# Mutating a nanobody against EF_2693

The target was EF_2693, a small UPF0213 family protein from Enterococcus faecalis.

Target sequence: MENKKSHYFYVLLCQDGSFYGGYTTEPERRLTEHNSGTGAKYTRLAKRRPVIMIHTEKFETRSEATKAEAAFKKLTRKQKEQYLKTFH

Starting nanobody: QWQLVESGGGLVQAGGSLRLSCTASGFTIGRADLGWYRQTAGNEREWVAFIEGHEFAFYADSVKGRFTISRDNAKNTVYLQMNSLKPEDTAVYYCAAATVKPLMISWGQGTPVTVSS

Modelled complex:
């Protein structure tokens, strides 16, 4: 039996004030992984944990979600802040 | 002065329940992203539950089905209902809010929870 998967672009606010943009189909598992230091190289550093997932966007396809992730990663800090303000 | 103040912690027998509260002052939790974390001595803070805006609640696997996060914007308060408590749930519980103006994480001072067997 095939389960439908939702595709998420997400943004973490890290303890050191930095942002991490990522992709996942399971936000709950991914947030646990990041906070335990097994999520990504970026959040492996203890000074970046704990993290809060401050933004998610749901997409129909992986391609759409990873395009959003890539676009976010290219933004400057000021642009990232502006982008997040439009959703929150 | 932005503050989060937790309450509702204490000593409880295994199998019991507690409801933690976290009230914000100095800012409105409105659409803020809110979470609960916990920490035992010598360990890093562990994520427990998170509510994003008004739309989604997420839970760590270790608490799923037992804990419920909720918010009451009129009281500027987030809650963690903890049922079927286990000794492994013993920790200091912290609430956290992420705000967008400024973009920062605010933490409470923590409320201790002890679950005895």

The site centred on hydrophobic strand residues of the target: Leu13, Phe19, Ile52, Met53 and Ile54. One flanking helix carried Pro27, Glu28 and Leu31, and another carried Glu81, Leu84 and Lys85. Numbering is sequential along each chain and follows no antibody scheme.

All structures and binding outcomes here were predicted by a model, and none was measured. Each variant was made from the best design so far, the incumbent, and its mutations were kept only if it took that place.

## E52L, F58H and A98G

Together, E52L, F58H and A98G left computed binding about level with the start. In CDR2, Leu52 traded glutamate's hydrogen bonds to target Thr56 for packing against Met53 and Thr56, while His58 gained a hydrogen bond to target Glu28. In CDR3, Gly98 only grazed target Ile52. Gains and losses may have cancelled.

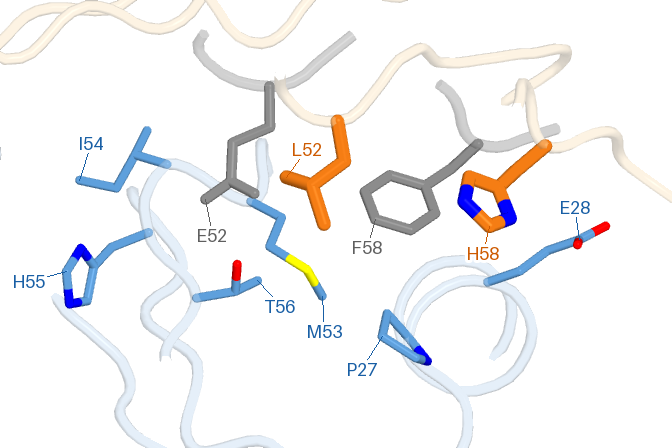
E52L and F58H near target Glu28, Met53 and Thr56, with old side chains gray, new ones orange and target residues blue. These views use one predicted model apiece and draw its polar contacts as dashes; only those that persist from model to model count as bonds in the text.

## E52L, E55G and V100I

Predicted affinity decreased with E52L, E55G and V100I. The model could not place this binder reliably. Leucine cannot supply the side-chain hydrogen bonds to target Thr56, but the other mutations may also have contributed.

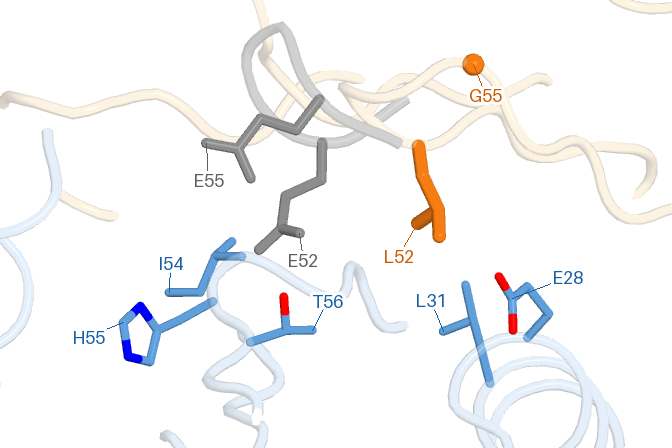
E52L and E55G with target Glu28, His55 and Thr56.

## F50W and E52L

Pairing F50W with E52L made little difference to predicted binding. Binder Phe50 had rested on target Leu31, Ile52 and Met53, but the new pose was too uncertain to show how the larger ring fitted.

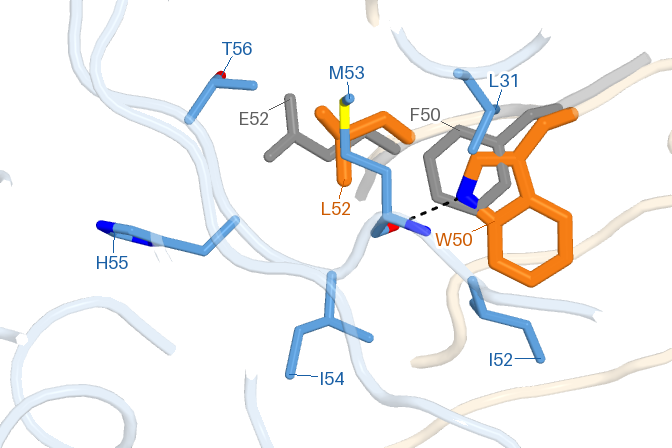
F50W and E52L with target Leu31, Ile52, Met53 and Thr56.

## E52L and A98G

The variant carrying E52L and A98G came out behind in the prediction, without a dependable pose. It differed from the first variant only in lacking F58H, suggesting that the histidine had offset the cost of this pair.

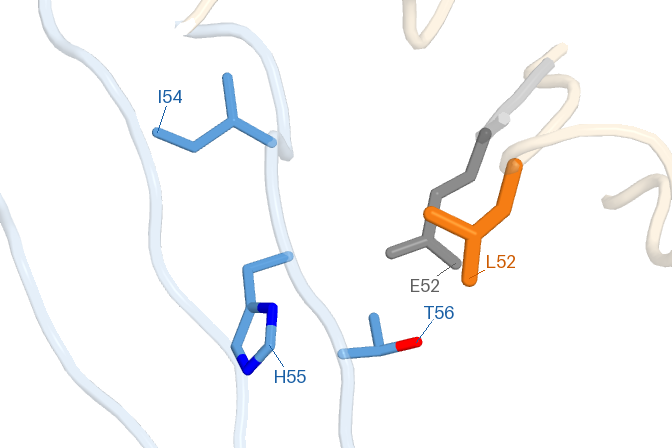
E52L beside target Ile54, His55 and Thr56.

## I105V

With I105V alone, the nanobody was predicted to bind more weakly. Its CDR3 Ile105 had lain against target Leu13 and Ile52. Valine is one carbon smaller and may cover that hydrophobic patch less well, though no reliable pose confirmed this.

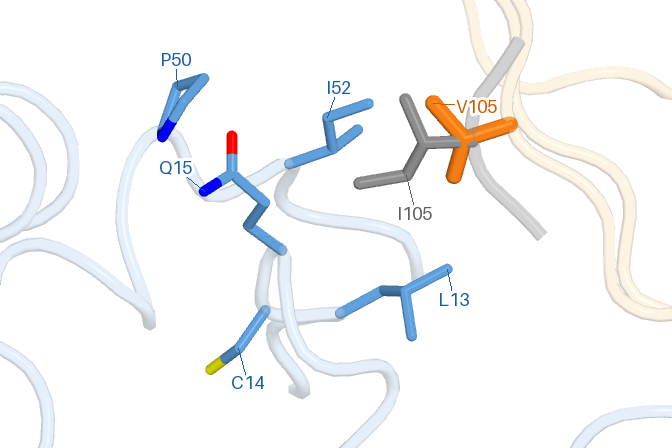
I105V with target Leu13, Pro50 and Ile52.

## F58R and Y59R

Computed binding held steady with F58R and Y59R. Binder Arg58 formed a salt bridge with target Glu28, but position 59 lost its backbone hydrogen bond to that residue. The new charge pair may simply have replaced what was lost.

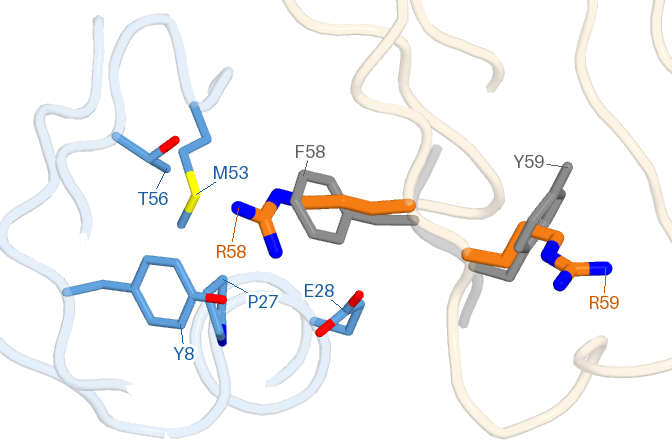
F58R and Y59R near target Pro27 and Glu28.

## D33T

Predicted affinity increased greatly with D33T, and this variant became the incumbent. The CDR1 residue shifted its contact from target Ile54 to Ile52, while binder Val100 and Lys101 gained contact with target Lys85. Burying a carboxylate against hydrophobic side chains is costly, so a small, neutral threonine probably suited this surface better.

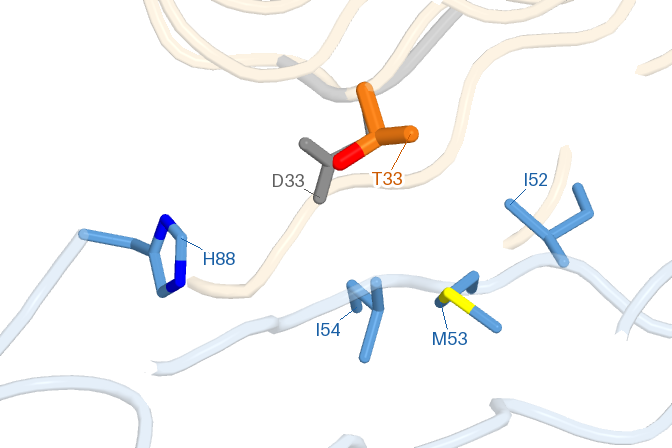
D33T beside target Ile52, Met53 and Ile54.

## A98G and V100I

Adding A98G and V100I to the new incumbent sent computed binding down. Without its methyl group, binder position 98 scarcely reached target Ile52. Binder Ile100 kept valine's contacts with target Leu84, Lys85 and His88 but lost Ile54. Thinner coverage of the central isoleucines may explain the drop.

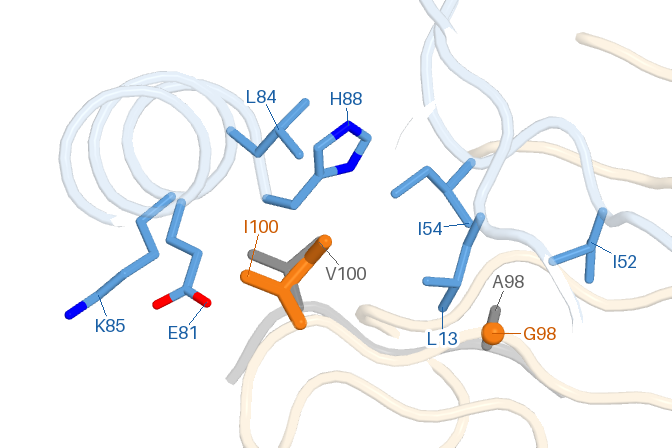
A98G and V100I with target Ile52, Ile54, Lys85 and His88.

## Y59H, A98I and L103W

Y59H, A98I and L103W made the nanobody less likely to bind, by the model. His59 kept the backbone hydrogen bond to target Glu28, and the larger Ile98 and Trp103 both reached target Ile54. However, binder Val100 lost target Leu84, Lys85 and His88, so the added bulk may have displaced part of CDR3.

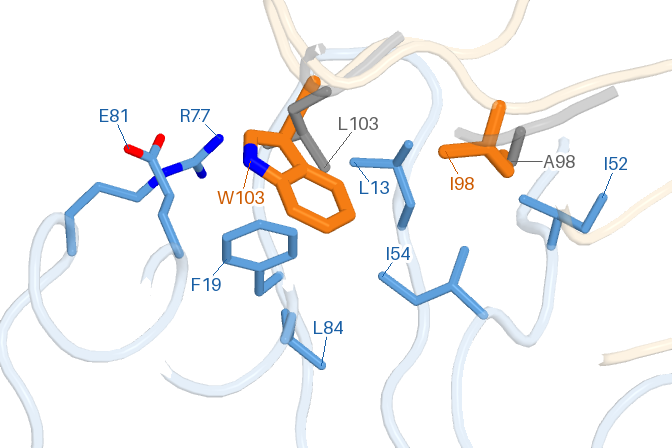
A98I and L103W among target Leu13, Phe19, Ile54 and Leu84.

## R31T and T33M

Predicted affinity fell with R31T and T33M. Binder position 31 lost a marginal contact with target His88, and Met33 lay against target Ile54 instead of Ile52. Since methionine is also neutral, threonine's compact shape or hydroxyl may have mattered, although neither mutation was tested alone.

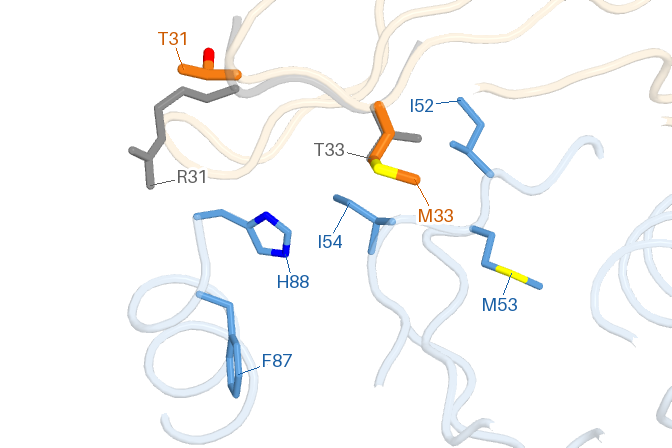
R31T and T33M near target Ile52, Ile54 and His88.

## F58L, T99H and L103F

The variant with F58L, T99H and L103F was predicted to bind more tightly, and all three mutations joined D33T in the incumbent. Binder Leu103 had touched target Leu13, Phe19 and Glu81. Phenylalanine gave up Leu13 but added Ile54, Leu84 and Lys85, spanning strand and helix. Binder Leu58 kept the same partners, and His99 remained peripheral. The ring at 103 was thus a plausible contributor, though its effect was not isolated.

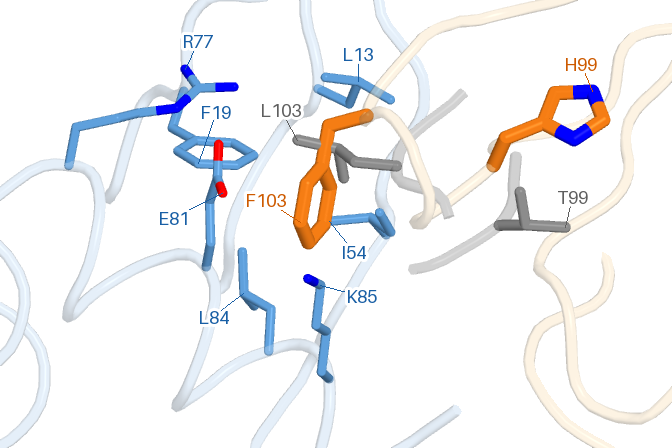
L103F and T99H with target Phe19, Ile54, Leu84 and Lys85.

## M104W and I105F

Computed binding went down sharply with M104W and I105F. Binder Trp104, like methionine, only brushed target Leu13. Phe105 kept target Ile52 but left Leu13 for Gln15, Pro50 and Val51. Alongside I105V, this suggested a spot closely matched to isoleucine, though the tryptophan may have shared the blame.

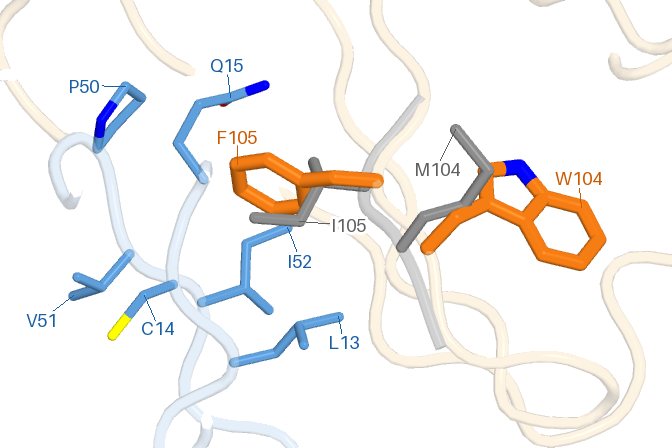
M104W and I105F with target Leu13, Gln15, Pro50 and Ile52.

## R31L, V100I and M104R

R31L, V100I and M104R roughly tied with the incumbent in the prediction. Binder positions 31 and 104 hardly met the target before or after, and Ile100 kept valine's contact with target His88. A new salt bridge between binder Asp61 and target Arg29 brought no evident net gain.

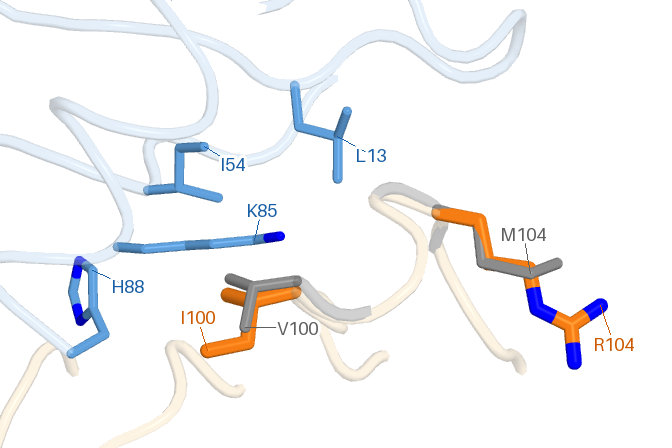
V100I and M104R near target Leu13 and His88.

## A98G and V100I on the updated incumbent

This time, A98G and V100I left predicted affinity essentially unchanged. Binder Gly98 again loosened contact with the central isoleucines, while Ile100 added target Lys85. Binder Phe103, now covering target Ile54, may have made the pair easier to tolerate.

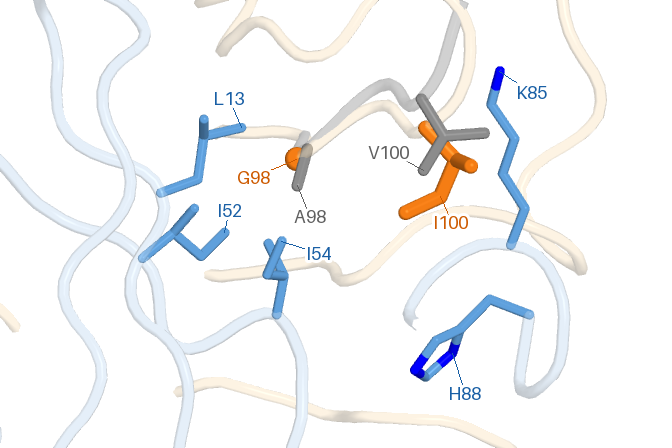
A98G and V100I beside target Ile52, Ile54 and Lys85.

## F56T, Y59R and F103R

With F56T, Y59R and F103R, the model predicted weaker binding. Binder position 56 lost its contact with target Thr56, while Arg59 preserved the backbone hydrogen bond. Arg103 formed a salt bridge with target Glu81, but approached the positive Arg77 and abandoned Ile54, Leu84 and Lys85. The charge pair probably could not repay the lost packing.

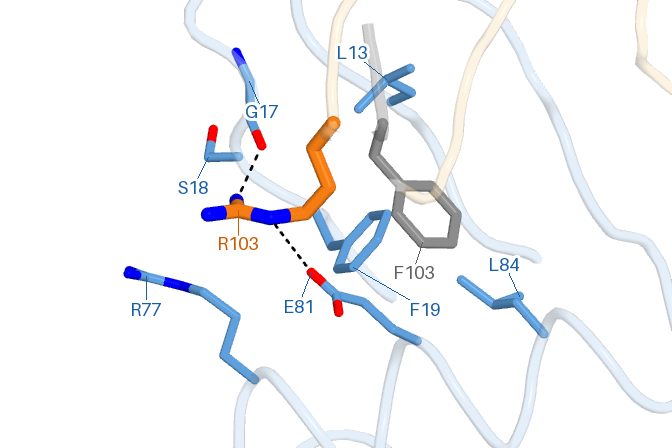
F103R among target Phe19, Arg77 and Glu81.

## F50I and L58Y

F50I and L58Y came out ahead in the prediction, and both were carried forward. Binder Ile50 still met target Leu31, Ile52 and Met53, and Tyr58 still lay against Pro27 and Glu28. Elsewhere, binder Thr33 gained target Ile54 as Ala98 lost it. These contacts did not clearly explain the improvement.

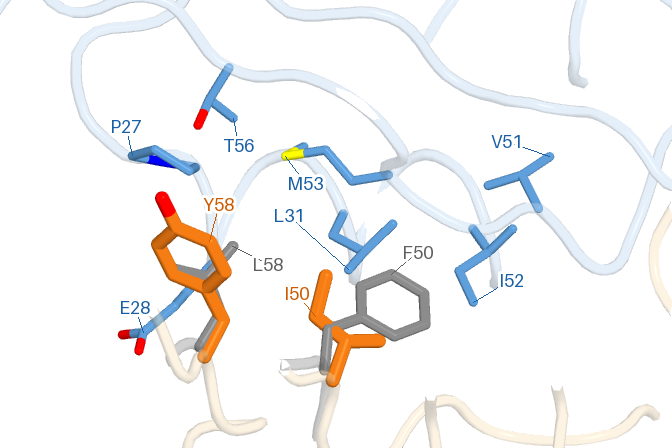
F50I and L58Y with target Pro27, Glu28, Leu31 and Met53.

## Y58E and F103L

Predicted affinity decreased steeply with Y58E and F103L, and the pose became uncertain. Glutamate at binder position 58 could have repelled target Glu28, while leucine at 103 removed the ring that had spanned target Phe19, Ile54 and Leu84. Either or both may have been responsible.

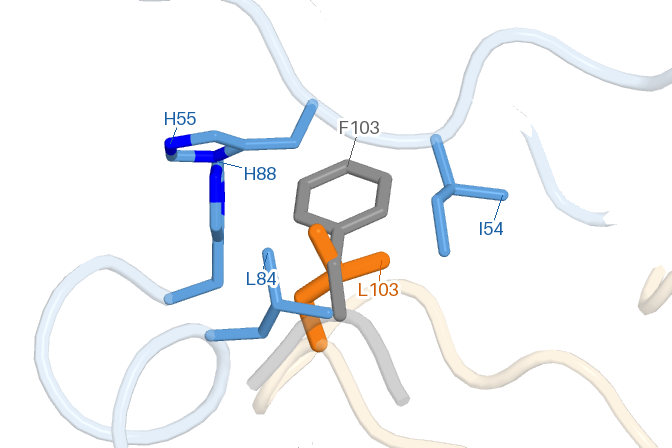
F103L with target Ile54, Leu84 and His88, the old binder overlaid on the new pose.

## E52Q and F103H

Computed binding went down with E52Q and F103H. Binder Gln52 kept a hydrogen bond to the side chain of target Thr56 but switched its backbone partner from Thr56 to Met53. His103 formed hydrogen bonds to target Arg77 and Glu81 while losing Ile54, Leu84 and Lys85. As with arginine, polar contacts seemed a poor exchange for hydrophobic coverage.

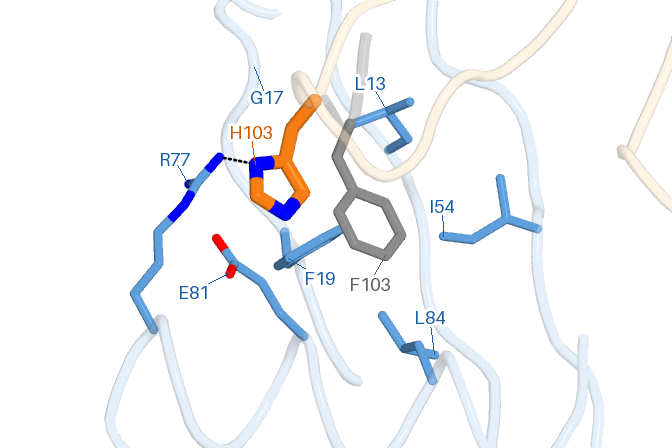
F103H among target Phe19, Ile54, Arg77 and Glu81.

## The final design and what the target favors

The best design carried D33T, F50I, F58Y, T99H and L103F. It was predicted to bind far more tightly than the start, with a confidently modelled interface.

Final sequence: QWQLVESGGGLVQAGGSLRLSCTASGFTIGRATLGWYRQTAGNEREWVAIIEGHEFAYYADSVKGRFTISRDNAKNTVYLQMNSLKPEDTAVYYCAAAHVKPFMISWGQGTPVTVSS

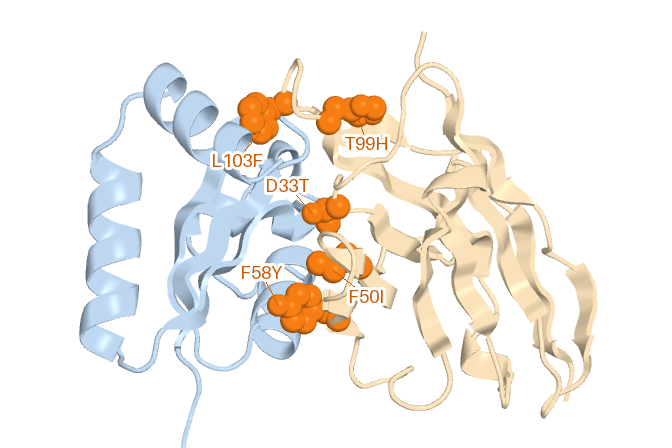
The final complex, with the target pale blue, the binder pale orange and side chains that differ from the start as orange spheres.

The predictions favored neutral, well-fitted side chains over the target's hydrophobic strands. The clearest evidence, from single mutations, was for threonine over aspartate at binder position 33 and isoleucine over valine at 105. Binder Phe103, Ile50 and Tyr58 were favored within combinations, with Ala98 and Val100 completing the packing.

Around that centre, binder Glu52 formed hydrogen bonds to target Thr56, and no variant replacing it improved predicted binding. Target Glu28 engaged binder Lys64 and the backbone of Tyr59. The unmutated framework also carried much of the interface: Tyr37 and Trp107 against target Pro50, Trp47 along the helix bearing Leu31, and Glu44 paired with target Arg49.

The predictions argued against acidic residues at binder position 33 and probably 58, and against resizing Ile105. More tentatively, they disfavored polar residues at 103 and enlarging 98 and 103 together. New salt bridges did not raise computed binding in any variant that gained one, so they are a doubtful reason to give up hydrophobic packing here.